# Mutating a nanobody against a Bifidobacterium Clp protease

The target was a Bifidobacterium protein listed as an ATP-dependent serine Clp protease, and the sequence used may be just one domain of it. The binding site combined strands and loops, bearing aromatic and greasy side chains, with a helical stretch rich in charged residues.

Target sequence: MTKNTVMPCAADFESWTQEDEDKALEAAAEQMKVKHLIKDGSVWFLAPHGHIYKLPLALSIDDFARLSDLQSDTEQIQALKDMLTSFAGKDAVRQLAKEPVMVPMNILTDYGEIISKMQGADLGKSSASASSYAANMATE

Starting nanobody (VHH): EVQLVESGGGLVQAGGSLRLSCVASGIDISSNALAWYRQPPGNERDWVATIVGSSTYYADSVKGRFTVSRDNAKNTLYLQMNSLEPEDTATYYCWDFDDGIWGQGTLVTVSS

Modelled complex:
Amino acid sequence: MTKNTVMPCAADFESWTQEDEDKALEAAAEQMKVKHLIKDGSVWFLAPHGHIYKLPLALSIDDFARLSDLQSDTEQIQALKDMLTSFAGKDAVRQLAKEPVMVPMNILTDYGEIISKMQGADLGKSSASASSYAANMATE
Amino acid sequence: EVQLVESGGGLVQAGGSLRLSCVASGIDISSNALAWYRQPPGNERDWVATIVGSSTYYADSVKGRFTVSRDNAKNTLYLQMNSLEPEDTATYYCWDFDDGIWGQGTLVTVSS
């Protein structure tokens, strides 16, 4: 029980509807959305407060393996912080640490999708499919 | 050689105004994402403002008092600082996200 925060009363809990919750969650999610673009070999993320987080499009083998093996959100956020330290420096990480946790989570989501697209949508039997893979990339 | 050079810092009374400039040489910053940071004495560098395209963004501590802008013809980034407070005392740096370079910094001292 927190003594120094705004305290809801019992009526507030009883009057809280699913519609109220959906609205509150939507508003919170909107405040945590990121935008991104790809430019000059990097993925650029614009946080809702205006700070930019830049990550490499061409990952080192170690960074790729680390991101691919992670199981928990906490581990993924730490990997993002480590990559930002290496790529953009400690000032970027200090700013990221001030963001609501859904901001780095949204960055990771978009980044993972972009990296997956670079690997190709279907990597099946990659050695046997080399010419097919090249043809698929050329149609884009 | 590529570099960013800040200027316009100095000593100013609380409530006063200063305009900082960051002139780029060796690169064209007209399309770049740019920012101002500041490093208070004895502290780490903190984000102040970002300009990207025509959009501007500010840290809560400076919102309403500071304005970031640029003049593409002069290849220059500006920070207009109004209603200065002693806690605005810091070395101010410009940052170019596209090129990953810092300026050398310009010292702003706000006396009470």
């Amino acid at each position: 029980m927190t003594k120094n925060t705004v305290m809801p009363c019992a009526a507030d809990f009883e009057s809280w509807t699913q519609e109220d919750e959906d609205k509150a969650l939507e508003a919170a999610a909107e405040q945590m959305k990121v935008k991104h673009l790809i430019k000059d070999g990097s993925v650029w993320f614009l946080a809702p407060h205006g700070h930019i987080y830049k990550l490499p499009l061409a990952l080192s083998i170690d960074d790729f393996a680390r991101l691919s093996d992670l199981q928990s959100d906490t581990e993924q956020i730490q990997a993002l912080k480590d990559m930002l330290t290496s790529f953009a420096g400690k000032d970027a990480v200090r700013q990221l640490a001030k963001e609501p946790v859904m901001v780095p989570m949204n960055i990771l989501t978009d980044y993972g999708e972009i990296i997956s697209k670079m690997q190709g949508a279907d990597l099946g039997k990659s050695s046997a499919s080399a010419s097919s893979y090249a043809a698929n990339m050329a149609t884009e | 050689e590529v570099q960013l050079v800040e200027s316009g810092g100095g000593l100013v009374q609380a409530g006063g105004s200063l305009r900082l400039s960051c002139v780029a040489s060796g690169i064209d910053i007209s399309s770049n994402a740019l920012a101002w940071y500041r490093q208070p004495p004895g502290n780490e560098r903190d984000w102040v403002a970002t300009i990207v395209g025509s959009s501007t963004y500010y840290a809560d501590s400076v919102k309403g008092r500071f304005t970031v802008s640029r003049d593409n013809a002069k290849n220059t980034l500006y920070l207009q600082m109004n209603s200065l407070e002693p806690e605005d005392t810091a070395t101010y740096y410009c940052w170019d996200f596209d090129d990953g370079i810092w300026g050398q910094g310009t010292l702003v001292t706000v006396s009470s």

Residues are numbered sequentially along each chain, without an antibody numbering scheme. Nothing was tested at the bench: the structures and all effects on binding are a model's predictions.

At the start, the nanobody's CDR2 loop lay against target residues Leu46, His49 and Gly50, while CDR3 met Lys39, Trp44, Ile52 and Lys54. Its framework touched the target's Gly50 and His51 and reached the helical region from Lys90 to Lys98. At each step, a script made one mutation in the working design, meaning the best nanobody so far, and the two were compared.

## Step 1: Tyr57Thr

Tyr57Thr, in CDR2, was predicted to weaken binding greatly. The tyrosine had rested against the target's Leu46, His49 and Gly50, and the threonine variant could not be placed reliably on the target. A short, branched side chain probably cannot cover the surface that a broad ring does.

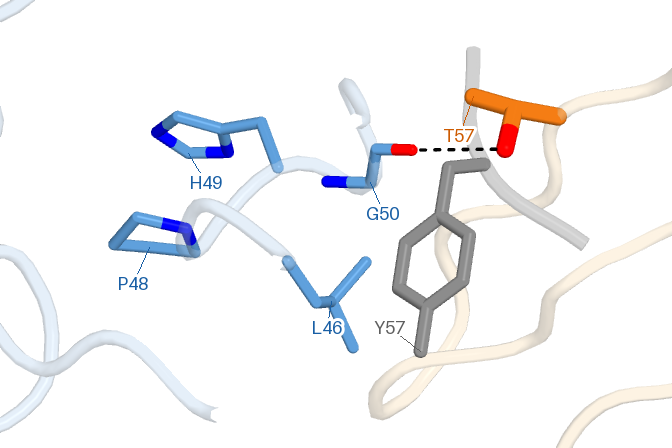
Tyr57Thr near target Leu46, Pro48, His49 and Gly50, with the old side chain in gray, the new in orange and target residues in blue. These views use one predicted model apiece and draw its polar contacts as dashes; the text goes by what most predictions agree on, which may be fewer bonds.

## Step 2: Phe97Lys

With Phe97Lys in CDR3, predicted binding was far weaker. Phenylalanine had packed against the target's Trp44 and Ile52, while its backbone hydrogen-bonded to Lys54. No dependable complex emerged for the mutant. Lysine likely suited this greasy patch poorly, offering a flexible, charged chain in place of a flat ring.

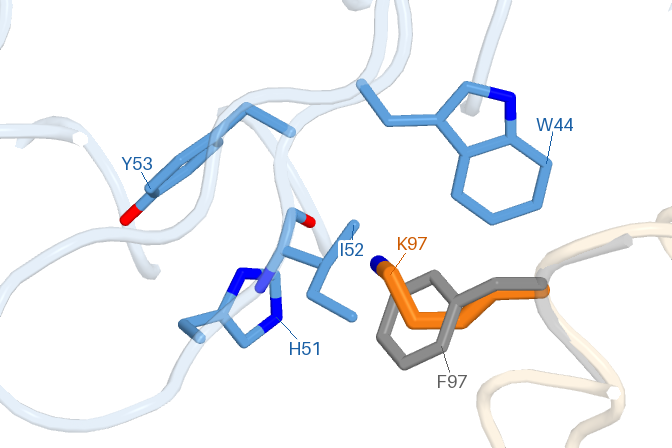
Phe97Lys, overlaid on the earlier design's pose, with target Trp44, His51, Ile52 and Tyr53.

## Step 3: Thr50Gln

The CDR2 mutation Thr50Gln was expected to hurt. Threonine had made a hydrogen bond to the backbone of target Gly50, and the variant's position on the target was uncertain. Glutamine can also form hydrogen bonds, but its polar group sits farther out, perhaps too far for so close a partner.

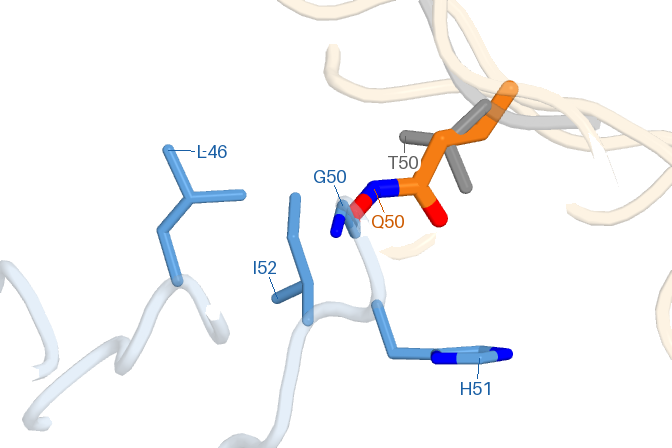
Thr50Gln beside target Leu46, Gly50, His51 and Ile52.

## Step 4: Asp98Asn

The modelled interface deteriorated with Asp98Asn. This CDR3 aspartate had formed a salt bridge with the target's Lys39 and leaned on Trp44. Asparagine has nearly the same shape but no charge, which suggests that the charge mattered, although the mutant's binding geometry was too uncertain to confirm it.

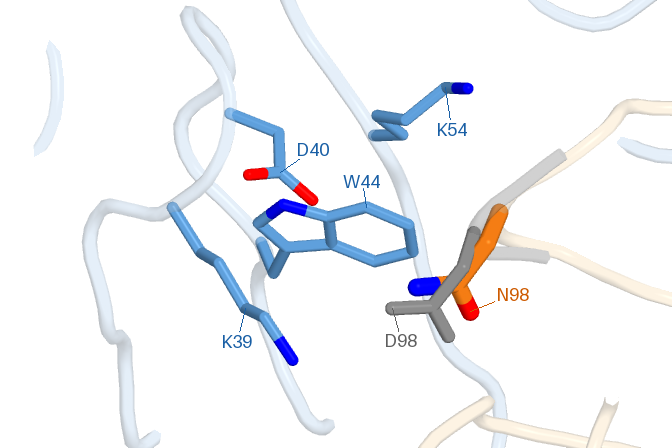
Asp98Asn among target Lys39, Asp40, Trp44 and Lys54.

## Step 5: Tyr57Leu

Tyr57Leu gave weaker predicted binding, and the model did not settle on a convincing arrangement. Leucine is hydrophobic, but it lacks the length and flat face that tyrosine presented to target Leu46, His49 and Gly50. Greasiness alone was apparently not enough here.

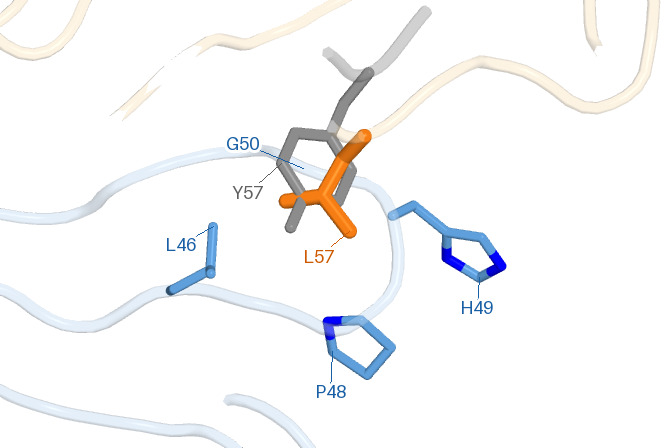
Tyr57Leu with target Leu46, Pro48, His49 and Gly50.

## Step 6: Asn32Ile

In CDR1, Asn32Ile was predicted to weaken binding. The asparagine had made no consistent contact with the target, and the isoleucine variant had no trustworthy placement, so the contacts do not explain the loss. The working design was still the starting nanobody.

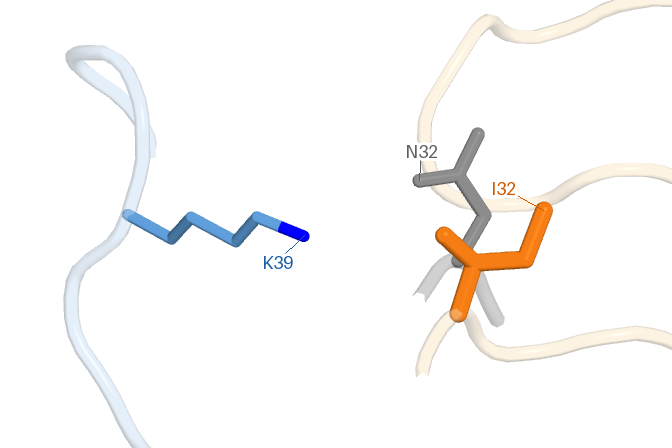
Asn32Ile and target Lys39.

## Step 7: Tyr58Phe

Predicted binding was stronger with Tyr58Phe, which became part of the working design. The mutation removed a hydroxyl from a CDR2 ring while keeping the ring itself. Both side chains only grazed the target's His49, leaving no change in contacts to account for the gain.

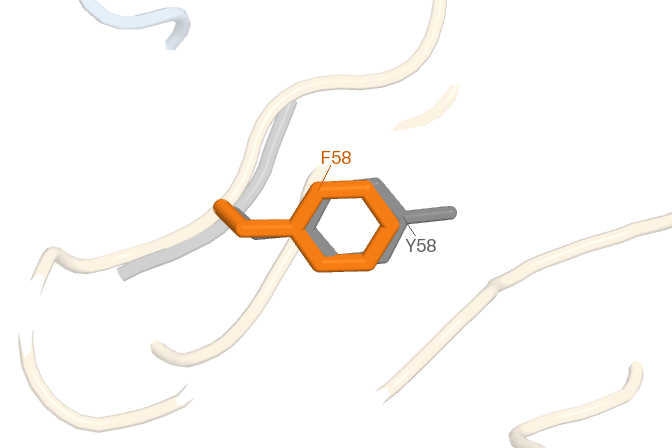
Tyr58Phe, with no target residue close enough to be drawn.

## Step 8: Phe58Ile

Phe58Ile was expected to hurt badly, so phenylalanine stayed. The ring had merely brushed target His49, yet without it the nanobody could not be positioned with confidence. Since both tyrosine and phenylalanine fared better than isoleucine, an aromatic residue here may support the shape of CDR2.

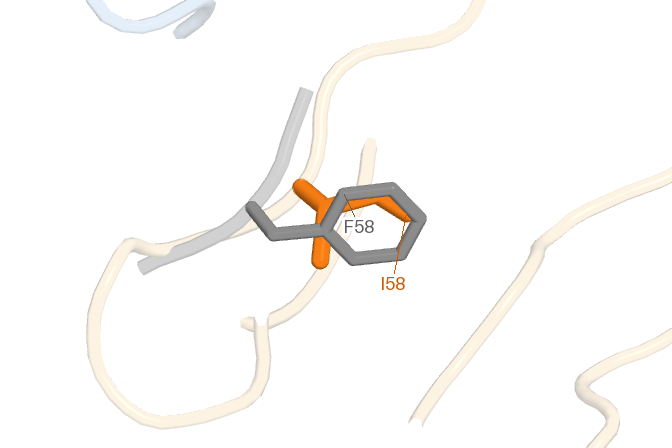
Phe58Ile, with no target residue near enough to appear.

## Step 9: Tyr57His

Tyr57His was predicted to weaken binding. Histidine still packed against the target's Leu46 and Gly50, but it lost tyrosine's contact with His49. The smaller, more polar ring seemed able to do only part of the job.

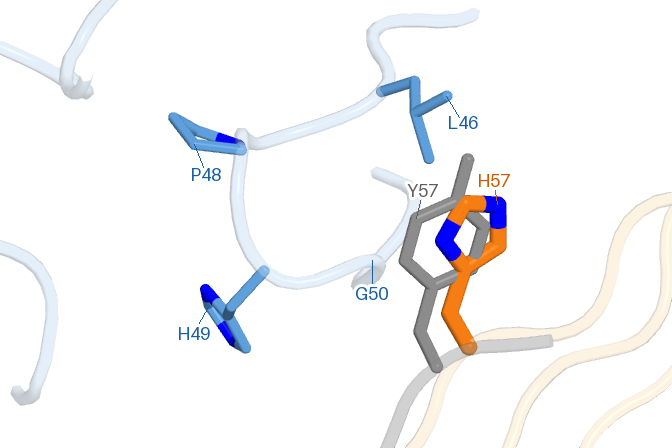
Tyr57His next to target Leu46, Pro48, His49 and Gly50.

## Step 10: Gly100Gln

The modelled interface improved with Gly100Gln, and this CDR3 mutation was carried forward. Glycine, having no side chain, had made no lasting contact with the target. Glutamine reached the helical region and hydrogen-bonded to the backbone of target Phe87.

Nearby, the nanobody's Asp98 gained a backbone hydrogen bond to target Lys54. The benefit may therefore have come both from the new side chain and from a better-seated loop, since replacing glycine also limits backbone flexibility.

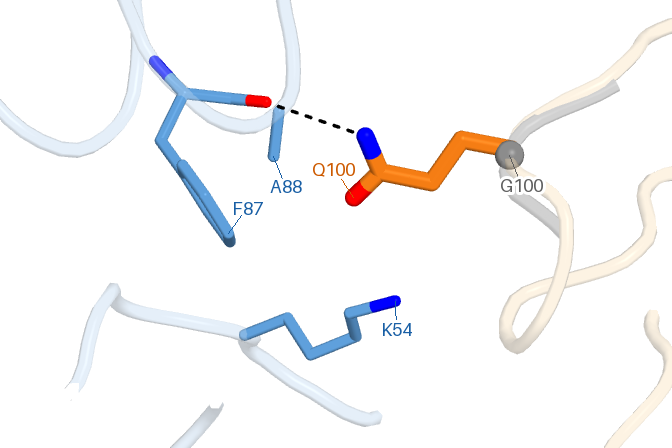
Gly100Gln with target Lys54, Phe87 and Ala88.

## Step 11: Phe97Tyr

Phe97Tyr was predicted to strengthen binding and joined Phe58 and Gln100 in the working design. Tyrosine preserved the packing against target Trp44 and Ile52, as well as the backbone hydrogen bond to Lys54. It also added a hydrogen bond to the backbone of Ile52. The new hydroxyl had evidently found a polar partner without disturbing the fit of the ring.

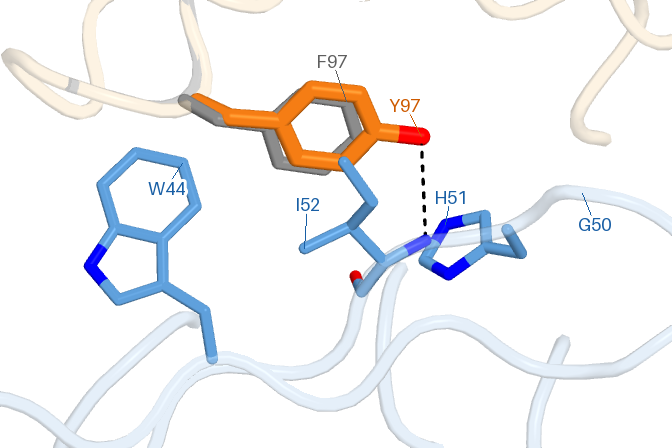
Phe97Tyr against target Trp44, Gly50, His51 and Ile52.

## Step 12: Tyr97Asp

With Tyr97Asp, predicted binding was much weaker, and no credible binding arrangement was found. Aspartate is short and charged, so it probably could neither cover the target's Trp44 and Ile52 nor reach the backbone as tyrosine had. Charges of both signs had now fared poorly at this position.

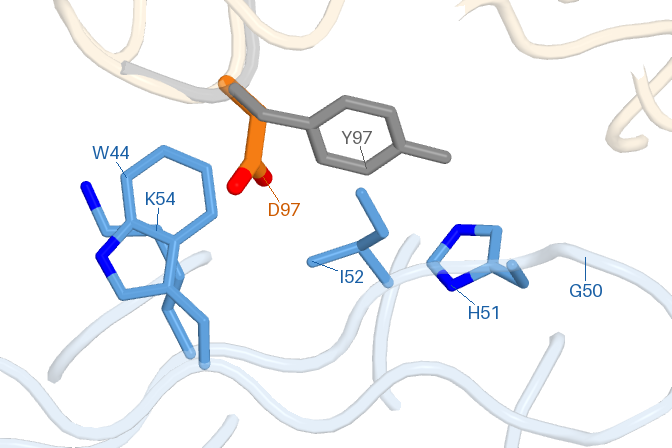
Tyr97Asp, superimposed on the earlier design's pose, with target Trp44, Gly50, His51, Ile52 and Lys54.

## Step 13: Trp95Phe

The modelled interface deteriorated sharply with Trp95Phe. This CDR3 tryptophan had only skimmed the target's Ala88, and phenylalanine made no steady contact at all.

The larger changes lay elsewhere. The nanobody's Tyr97 and Gln100 lost their hydrogen bonds to the backbones of target Ile52 and Phe87, respectively, and the salt bridge to target Arg94 passed from the nanobody's Asp46 to its Glu44. Tryptophan's bulk may have been holding CDR3 in position.

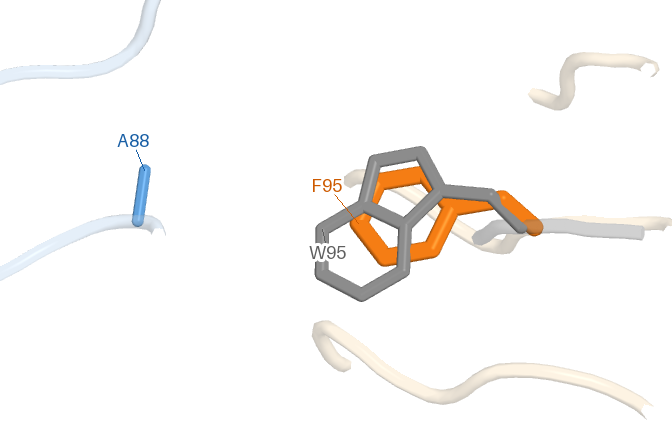
Trp95Phe near target Ala88.

## Step 14: Tyr97Met

Tyr97Met was expected to hurt considerably, and it left the nanobody's placement in doubt. Methionine is long and hydrophobic, but it has neither a rigid face to lay against target Trp44 and Ile52 nor a hydroxyl. Because phenylalanine had served here without a hydroxyl, the missing ring was probably the greater loss.

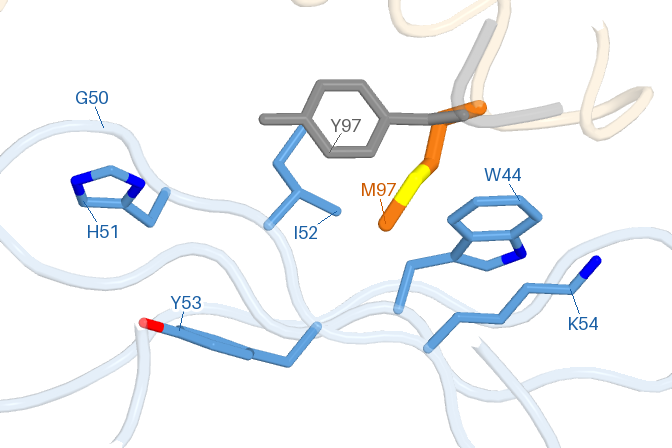
Tyr97Met with target Trp44 and the stretch from Gly50 to Lys54.

## Step 15: Tyr97Ile

Predicted binding was far weaker with Tyr97Ile, again without a reliable model of the complex. Isoleucine keeps its greasy bulk close to the backbone and likely could not reproduce tyrosine's packing on target Trp44 and Ile52. Together with methionine, it suggested a need for aromatic shape as well as hydrophobicity.

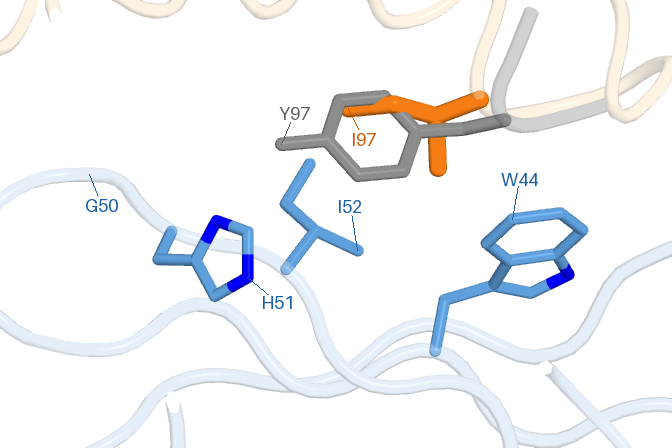
Tyr97Ile beside target Trp44, Gly50, His51 and Ile52.

## Step 16: Ser31Asp

Ser31Asp, in CDR1, left predicted binding essentially unchanged and was not kept. Serine had been in marginal contact with the target's Lys39. Aspartate might in principle have paired with that lysine, but it formed no persistent contact with the target. Placing an opposite charge in the neighborhood does not guarantee a salt bridge.

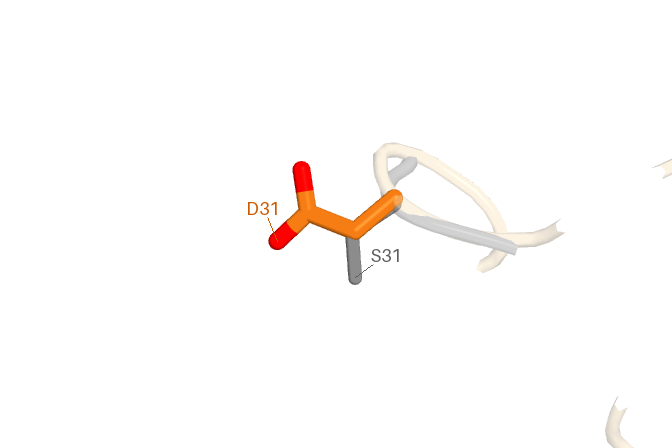
Ser31Asp, with no target residue within drawing range.

## Step 17: Tyr57Thr

Tyr57Thr, now made alongside Phe58, Tyr97 and Gln100, was predicted to weaken binding greatly. This time the contacts could be read. Threonine packed against target Gly50 and hydrogen-bonded to its backbone, but no longer reached Leu46 or His49. The nanobody's Tyr97 also lost its hydrogen bond to the backbone of target Ile52. The new polar contact apparently could not repay those losses.

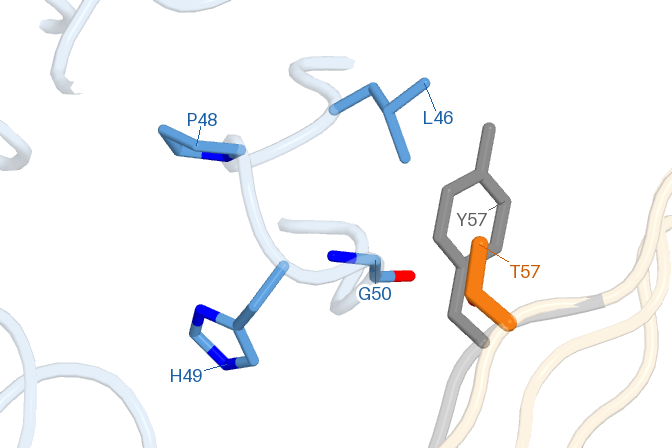
Tyr57Thr in the updated nanobody, with target Leu46, Pro48, His49 and Gly50.

## Step 18: Tyr57Asn

Tyr57Asn made predicted binding much weaker and gave no well-defined complex. Small and polar, asparagine was probably unable to span target Leu46, His49 and Gly50. Size offers a consistent reading of this position: leucine and histidine fell short of tyrosine, and the smaller threonine and asparagine suffered large setbacks.

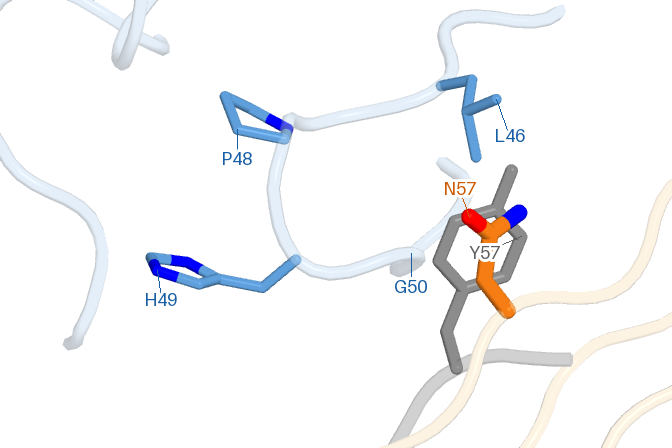
Tyr57Asn near target Leu46, Pro48, His49 and Gly50.

## The resulting nanobody

The best design overall was the one reached at step 11, carrying Tyr58Phe, Phe97Tyr and Gly100Gln. Its predicted binding was far stronger than that of the starting nanobody, although confidence in the modelled interface was only moderate.

Final sequence: EVQLVESGGGLVQAGGSLRLSCVASGIDISSNALAWYRQPPGNERDWVATIVGSSTYFADSVKGRFTVSRDNAKNTLYLQMNSLEPEDTATYYCWDYDDQIWGQGTLVTVSS

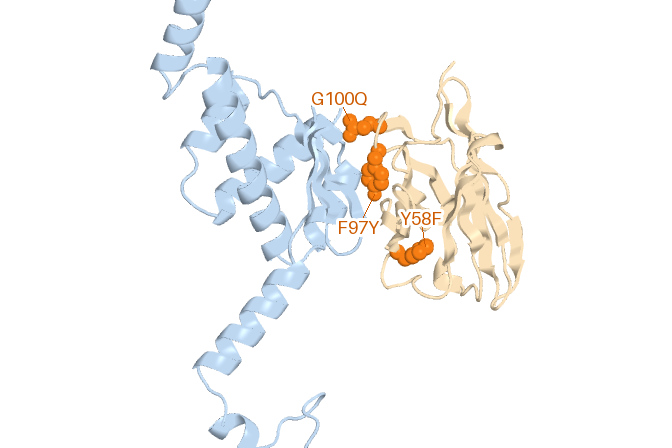
The whole final complex, with the target in pale blue, the nanobody in pale orange and the side chains that differ from the start as orange spheres.

## What this target wants from a binder

Above all, the predictions favored aromatic rings at nanobody positions 57 and 97. Tyr57 covered the target's Leu46, His49 and Gly50. Tyr97 packed on target Trp44 and Ile52 and bettered phenylalanine, most likely through its hydrogen bond to the Ile52 backbone.

Around those rings, the preferred residues were polar ones with suitable reach and charge. The nanobody's compact Thr50 bonded to the backbone of target Gly50, and its longer Gln100 bonded to the backbone of Phe87 while resting on Ala88. Position 98 favored a negative charge to pair with target Lys39, even with target Asp40 close by.

The framework supplied the rest of the final interface, though these contacts were never probed by mutation. Its Arg45 paired with target Asp91, and its Asp46 with Arg94 and Lys98. Among its aromatic residues, Tyr37 hydrogen-bonded to target His51, Trp47 lay against Gly50, His51 and Gln95, and Trp102 touched Asp91.

The predictions argued against smaller side chains at nanobody position 57, charged or aliphatic ones at 97, glutamine at 50 and neutralizing Asp98. They also favored keeping Asn32, Phe58 and Trp95, which had little or no contact with the target but whose tested replacements were all expected to hurt.